Mutating a minibinder against a DUF934 domain-containing protein from Burkholderiales

Target sequence: MPEASHPDHLIRAGRLQADDARLFTPEADGPADQTPPDEPGWLVTLATWKAAAATLRARRHPVGVQLPPDARLDELTGPDGELDRAALSFIAIEFPVYTDGRGYSLAQLLRRRYGWDGELRAVGDVMIDTIHYQARVGFDSFLVKPGHDPQRALAAFRTFSVHYQHTYPAPLAA

Starting binder, 65 residues: GLTVEDYYELLNFLEREFYEILDDFIKNEDKLSEEERQFYIRMLSKLIKLIPATQKMIIEEIKKQ

A model of the two together, with the target as the first chain:
């Protein structure tokens, strides 16, 4: 029985869940502003978001946006310089290697400069050893790297959850 | 050699440095040159590499006792 037929292993709200998002891949020969069907569960790249923002903002169902580690956050904001909370179901930040510090800075910018209070997901090279520190800077969901044991990752996350409450402040209210 | 307590002190120092550098980056981000930005990113990356390595040393030292 193939164990790998299930979705990737998402830690969210302290629970291991199925990965409920699908990354949209535009056809190479098609228009740059291609978008996924207007259905729940779609994740787009920042490039797709830039090319098709007006269409994506008008959807009945919001999309997630996956940021590369060198993302410029002003490419995600609207004309008012604000993040569109109605159009974004979550923001994902890719870690190409677990030692890449850029995702930590993006998370803190999103939380502290842009006031993002929605789901912030770590994806890519997400390892047991670093989930605690990602949580401390504002990540609240974690897509465990293929080939790693998600039960061990969840256990590690739960072990450090008390520490995370003491060191990462609640969302900025004042 | 270094004790478990020494490694915990090192870990605490590294974690403090990581969050202090990150906080300083966020406060000054809009004023940084590209060279300064890359310096912060390199420091954050070095610290996030060292922190799990130090945790591993603690675990290994505890096992010796």
């Amino acid at each position: 029985m193939p164990e790998a037929s299930h979705p990737d292993h998402l830690i969210r709200a302290g629970r291991l869940q199925a990965d409920d998002a699908r990354l949209f891949t535009p056809e190479a020969d098609g228009p740059a502003d291609q978008t996924p069907p207007d259905e729940p569960g779609w994740l787009v790249t920042l490039a797709t978001w830039k090319a098709a923002a007006a269409t994506l903002r008008a959807r009945r169902h919001p999309v997630g946006v996956q940021l590369p580690p060198d993302a410029r956050l002003d490419e995600l904001t609207g004309p008012d310089g604000e993040l569109d909370r109605a159009a974004l179901s979550f923001i994902a930040i890719e870690f190409p290697v677990y030692t890449d510090g850029r995702g930590y800075s993006l998370a803190q910018l999103l939380r502290r400069r842009y006031g993002w209070d929605g789901e912030l997901r770590a994806v890519g090279d997400v390892m047991i050893d670093t989930i605690h520190y990602q949580a401390r800077v504002g990540f609240d969901s974690f897509l465990v790297k293929p080939g790693h044991d998600p039960q061990r990752a969840l256990a590690a996350f739960r072990t450090f959850s008390v520490h995370y409450q003491h060191t990462y402040p609640a969302p900025l209210a004042a | 050699g270094l004790t478990v307590e020494d490694y915990y002190e090192l870990l605490n120092f590294l974690e403090r440095e990581f969050y202090e550098i990150l906080d300083d980056f966020i406060k000054n981000e809009d004023k940084l040159s590209e060279e300064e930005r890359q310096f912060y990113i390199r420091m954050l990356s070095k610290l996030i590499k060292l922190i799990p390595a130090t945790q591993k040393m603690i675990i290994e030292e505890i096992k010796k006792q």

All structures and outcomes below are model predictions, not experimental measurements.

1. The first candidate carries Lys27Gln/Ile51Tyr, and its predicted target engagement is far lower than that of the baseline, the best design so far (here, the starting binder). Position 27, on helix 1, only grazes the target either way. On helix 2, Ile51 rests against the target's Tyr133. Tyr51 also reaches His132, but the binder's Glu15 and Gln55 lose their hydrogen bonds to Tyr133. The larger ring may crowd that tyrosine, though the two mutations aren't separated.

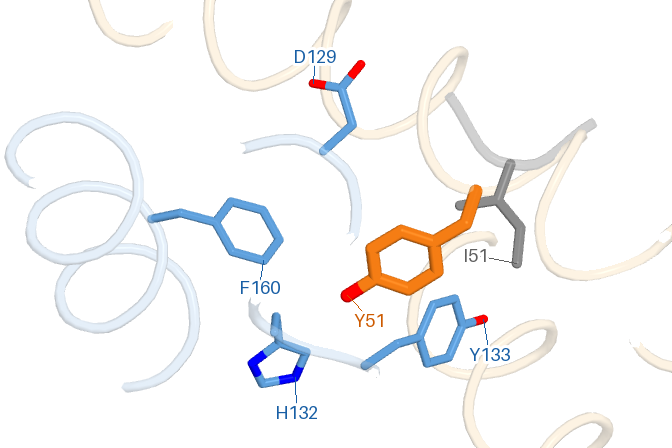
Ile51Tyr near Asp129, His132, Tyr133 and Phe160, with the old side chain gray, the new one orange and target residues blue. In every panel, a dashed line is a polar contact in that particular model; the text counts only contacts that most of the models share.

2. Under Ile48Asp, predicted binding is far worse. Ile48, on helix 2, sits against the target's Thr99, Tyr104 and Tyr133, while the aspartate version can't be placed reliably. Burying a carboxylate in this largely nonpolar patch probably costs it its water without offering a positive partner.

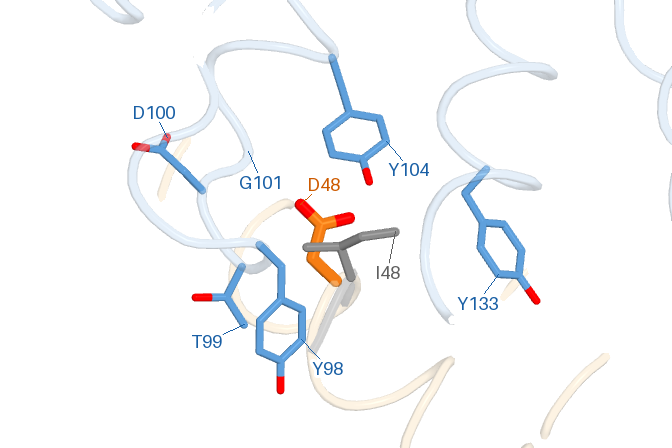
Ile48Asp, overlaid on the earlier design's pose, near target residues Thr99, Tyr104 and Tyr133.

3. Ile51Trp seems to hurt predicted binding. The indole keeps isoleucine's contact with the target's Tyr133 and adds Tyr104, and the binder's Tyr19 gains a hydrogen bond to the Tyr133 backbone. However, the binder's Ile48 and Gln55 no longer lie against Tyr133. As with tyrosine here, a big ring appears to disturb its neighbors.

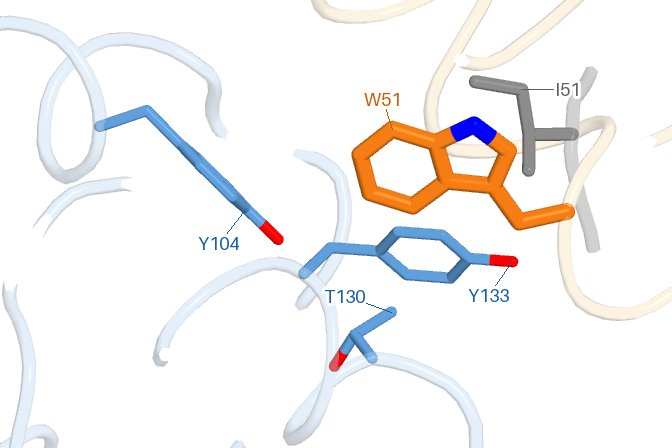
Ile51Trp with target residues Tyr104, Thr130 and Tyr133.

4. Gln55Phe reduces modelled engagement relative to the baseline. Gln55, on helix 2, both touches and hydrogen-bonds to the target's Tyr133. Phenylalanine can't make that bond and meets the target's Phe160 instead. The binder's Lys56 picks up a salt bridge to Asp129, but the new contacts apparently don't repay the loss.

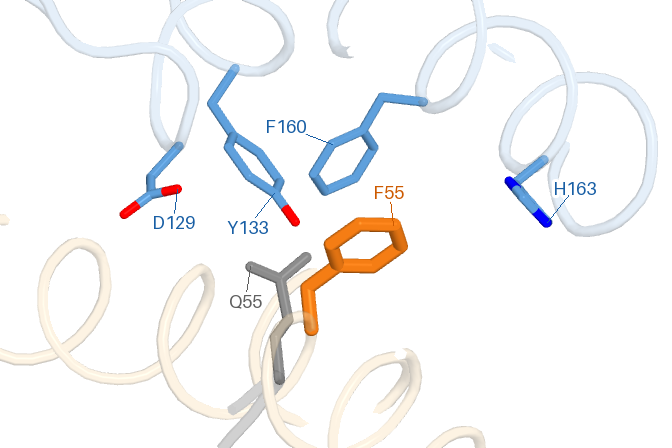
Gln55Phe with target residues Asp129, Tyr133, Phe160 and His163.

5. With Phe18Trp/Leu22Ala, both on helix 1, binding is predicted to be far worse. Phe18 leans on the target's Tyr104, and Leu22 fills the space by Ser105, Gln108 and Val137. Trp18 spreads onto Gln108 and Val137, while Ala22 makes no lasting contact. The binder shifts, and its Ser45 loses a hydrogen bond to the target's Gly101 backbone. Extra bulk one turn away evidently doesn't replace the leucine, although either mutation could contribute.

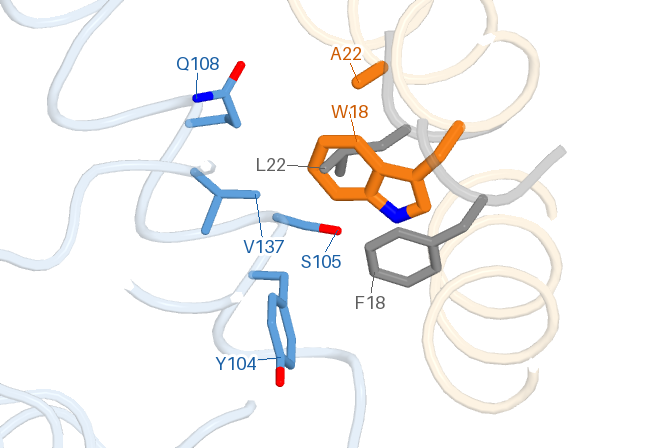
Phe18Trp/Leu22Ala with target residues Tyr104, Ser105, Gln108 and Val137.

6. Leu22Gln on its own looks very damaging to predicted binding. Leucine's fit against the target's Ser105, Gln108 and Val137 gives way to a complex with no dependable geometry. Glutamine is similar in size, so I read this as a need for hydrophobic character as well as volume.

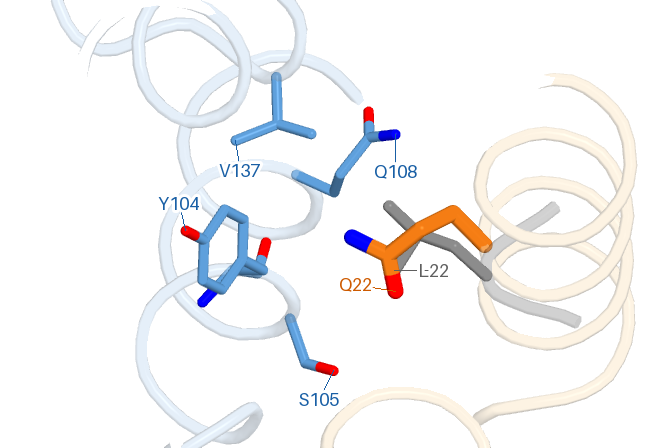
Leu22Gln with target residues Tyr104, Ser105, Gln108 and Val137.

7. The computed effect of Pro52Glu is weaker engagement. Pro52, on helix 2, lies against the target's Asp129. Glu52 touches and hydrogen-bonds to Tyr98, but it brings a negative charge close to that aspartate, and repulsion is a likely cost. The binder also loses Ile48's contact and Gln55's hydrogen bond with Tyr133.

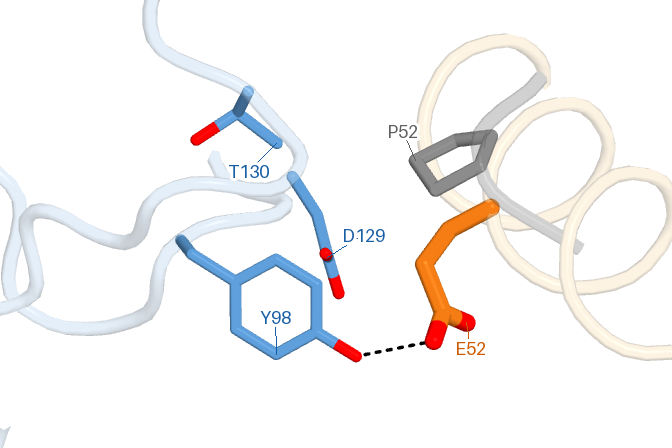
Pro52Glu with target residues Tyr98, Asp129 and Thr130.

8. Under Lys27Arg/Ile48Val, expected binding is worse. Arg27 stays at the fringe, just brushing the target's Arg113. Val48 keeps Thr99 and Tyr104 but falls short of Tyr133, and the binder's Gln55 stops resting on that ring too. A less well filled patch is a plausible cause, but valine isn't tested alone.

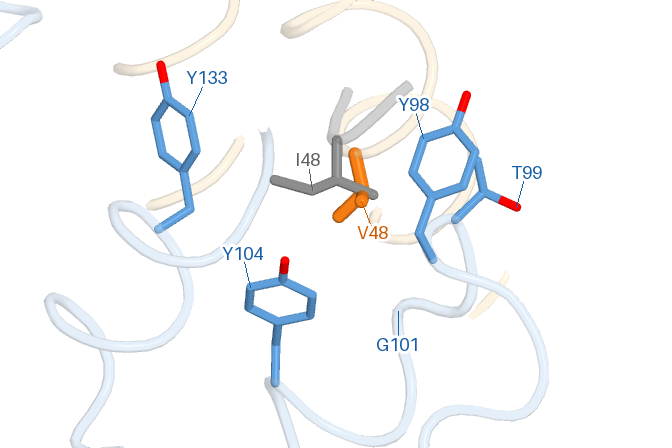
Ile48Val with target residues Thr99, Tyr104 and Tyr133.

9. Phe18Val/Leu22Thr appears to hurt binding badly in the prediction, which no longer settles on a trustworthy complex. The ring against the target's Tyr104 and the leucine against Ser105, Gln108 and Val137 both become short, beta-branched residues. These offer less nonpolar surface and suit a helix less well, though their shares of the loss are unknown.

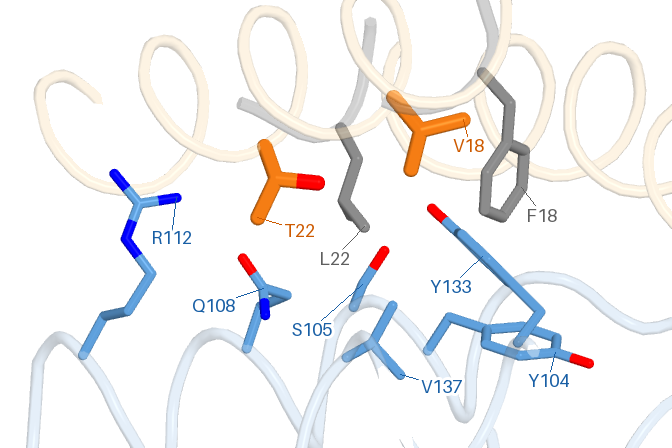
Phe18Val/Leu22Thr with target residues Tyr104, Ser105, Gln108 and Val137.

10. For Leu22Glu/Asp23Trp, modelled engagement falls far below the baseline, and the binder's placement is uncertain. Position 22 puts a charge where leucine was tucked in, while its helix 1 neighbor gives up the carboxylate that pairs with the target's Arg112. Since glutamine at 22 is already so costly, this says little about Asp23 itself.

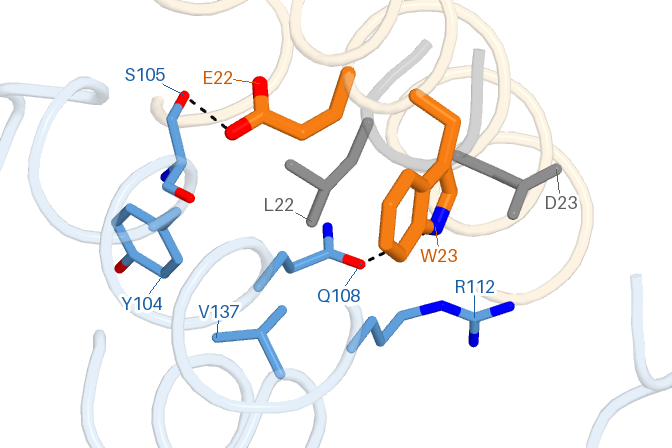
Leu22Glu/Asp23Trp with target residues Ser105, Gln108, Arg112 and Val137.

11. Under Ile26Val, predicted binding is better, and this candidate becomes the baseline. On helix 1, valine touches the same target residues as isoleucine: Gln108, Leu109 and Arg112. A backbone hydrogen bond to Arg113 drops out in this model, and the binder's distant Ile62 meets the target's His163. The smaller side chain may seat more easily, but the contacts don't clearly explain the gain.

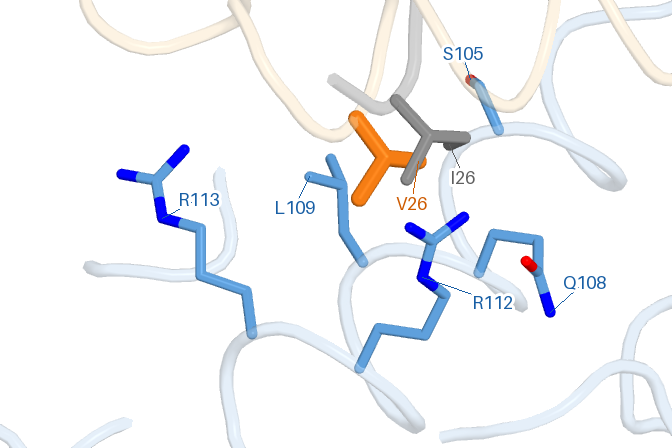
Ile26Val with target residues Gln108, Leu109, Arg112 and Arg113.

12. Glu15Phe/Phe25Met, both on helix 1, seems to weaken predicted binding. Phe15 touches the target's Tyr133 and Tyr168 but forfeits glutamate's hydrogen bond to Tyr133. Phe25 covers the target's Ser105 and Leu109, whereas the flexible Met25 only skims Ser105. The salt bridge from the binder's Glu29 to Arg113 also goes. Either mutation could be responsible, and neither is kept.

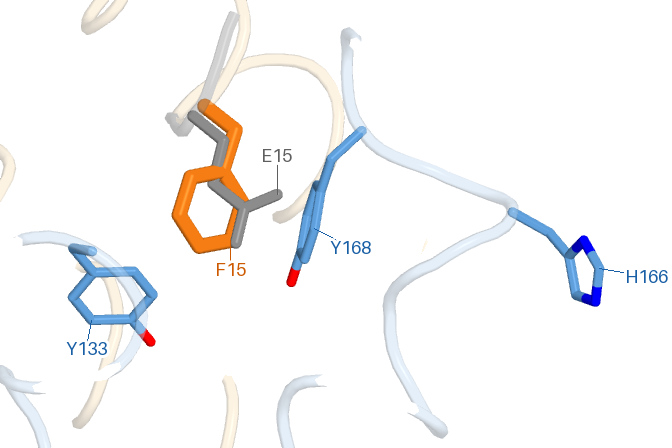
Glu15Phe with target residues Tyr133, His166 and Tyr168.

13. Ser45Thr leaves computed engagement comparable to the baseline, so serine stays. Both side chains carry a hydroxyl, and both hydrogen-bond from helix 2 to the backbone of the target's Gly101. The extra methyl seems to be tolerated without adding anything.

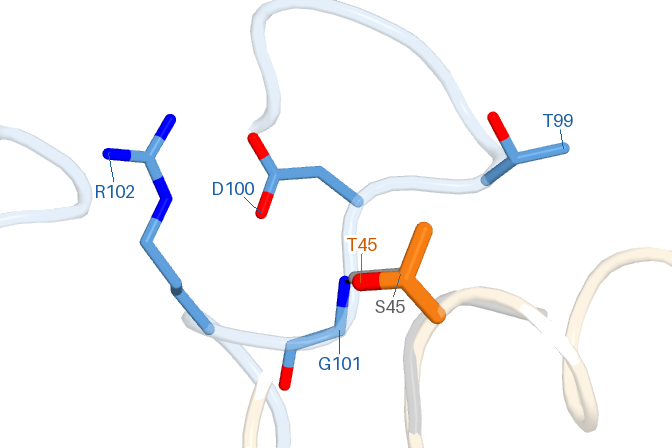
Ser45Thr with target residues Thr99, Asp100, Gly101 and Arg102.

14. Under Tyr19Met, expected binding is essentially unaffected, and tyrosine stays. Tyr19, on helix 1, lies across the target's Arg136 and Val137, while methionine keeps only Val137. That suggests a nonpolar chain is enough here and the aromatic ring is dispensable.

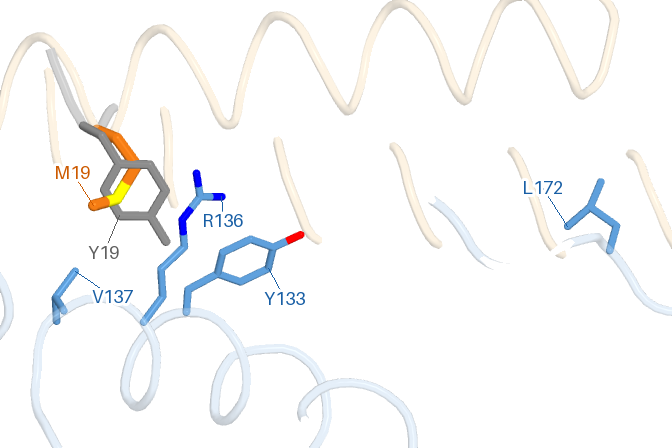
Tyr19Met with target residues Tyr133, Arg136, Val137 and Leu172.

15. Pro52Met seems not to matter for predicted binding and isn't adopted. In this baseline, proline only brushes the target's Tyr98 and Thr130. Methionine settles against both, plus Asp129 and Tyr133, without glutamate's charge. Meanwhile the binder's Ile48 and Gln55 lose their hold on Tyr133, including Gln55's hydrogen bond, so gains and losses may cancel.

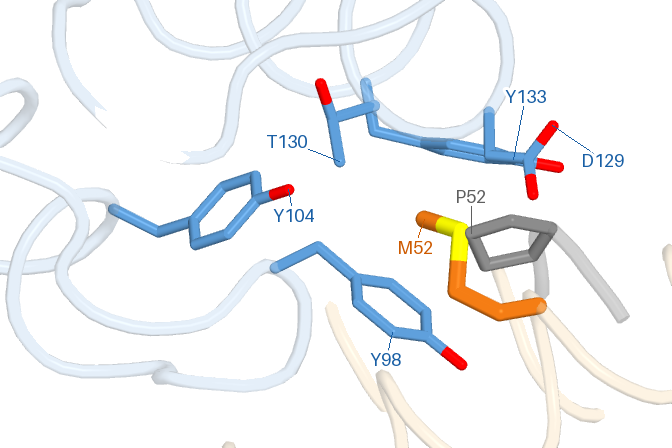
Pro52Met with target residues Tyr98, Asp129, Thr130 and Tyr133.

16. Gln38Glu/Ile41Leu, both on helix 2, improves modelled engagement, and the pair enters the baseline. Position 38 has no persistent target contact before or after, and Leu41 lies against the target's Arg102 just as isoleucine does. A few contacts elsewhere disappear, including the binder's Glu29 salt bridge to Arg113, so the contacts don't account for the result. Leucine's greater helix propensity, or added negative charge facing an arginine-rich surface, might help.

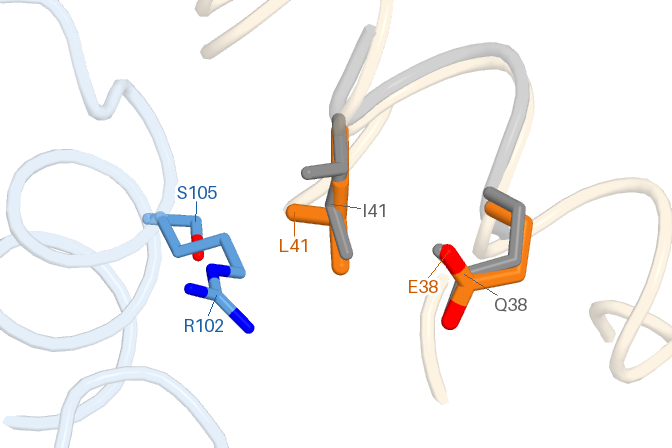
Gln38Glu/Ile41Leu with target residues Arg102 and Ser105.

17. With Pro52Met/Gln55Arg, predicted binding is better, and both mutations are carried forward. Proline's contact with the target's Asp129 widens to include Tyr98, Thr130 and Tyr133. In this baseline, Gln55 hydrogen-bonds to the target's Tyr133 and Tyr164. Arg55 gives up Tyr164 but keeps the Tyr133 bond, lies along that ring and forms a salt bridge with Asp129. The binder's Ile48 again loses Tyr133. Since methionine alone is neutral on the previous baseline, arginine's reach and charge probably make the difference, although it may need Met52 beside it.

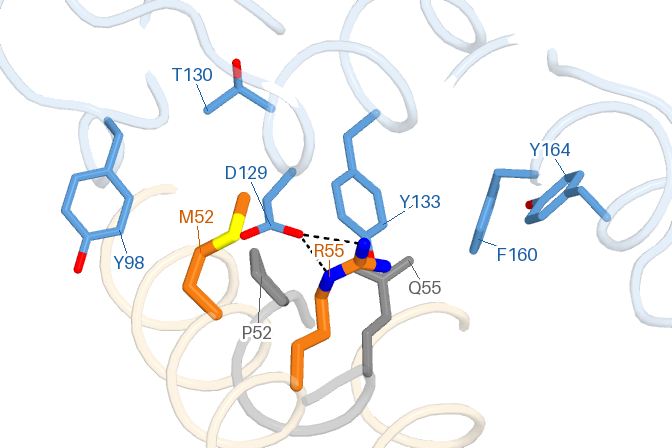
Pro52Met/Gln55Arg with target residues Tyr98, Asp129, Thr130 and Tyr133.

18. Glu29Pro/Lys49Thr appears to make little difference to predicted binding, so the baseline stands. Pro29, on helix 1, still touches the target's Leu109, and Thr49, on helix 2, still touches Thr99. The binder's Val26 loses a backbone hydrogen bond to Arg113, present in this baseline, and Asp30 loses its salt bridge to the same arginine. That edge of the interface looks forgiving.

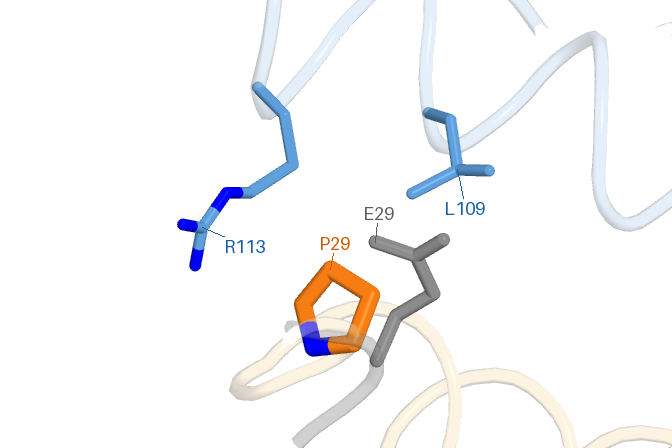
Glu29Pro with target residues Leu109 and Arg113.

The best design overall is candidate 17, which carries Ile26Val/Gln38Glu/Ile41Leu/Pro52Met/Gln55Arg. It is predicted to bind far better than the starting design, and its interface is modelled with confidence.

Final sequence: GLTVEDYYELLNFLEREFYEILDDFVKNEDKLSEEEREFYLRMLSKLIKLIMATRKMIIEEIKKQ

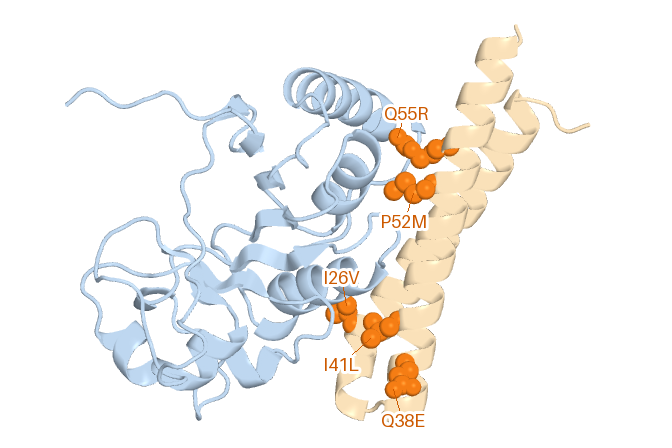
The whole final complex, with the target pale blue, the binder pale orange and side chains that differ from the start as orange spheres.

So what does this target want? The predictions favor a hydrophobic center, with the binder's Leu22 against the target's Tyr104, Ser105, Gln108 and Val137, and Ile48 against Thr99 and Tyr104. Those positions have the clearest evidence, since a single polar or charged substitution at either is very costly. Phe18 and Phe25 look worth keeping, though they are only changed in pairs. Valine is preferred to isoleucine at 26, and Glu38 with Leu41 is favored as a pair.

Around the target's Tyr133 and Asp129, the predictions favor a compact isoleucine at binder position 51, methionine at 52 together with arginine at 55, and keeping Glu15's hydrogen bond. At the rim, the final model has the binder's Asp23, Asp30 and Glu34 paired with the target's Arg112, Arg113 and Arg72, although the Arg113 bridge appears expendable. There is some latitude at binder positions 19, 29 and 49, and either serine or threonine serves at 45.

The changes the predictions argue against are shrinking or polarizing position 22, burying an acid at 48, placing an acid at 52 beside the target's Asp129, and putting aromatic rings at 51 or 55, where new contacts come at the expense of existing ones with Tyr133.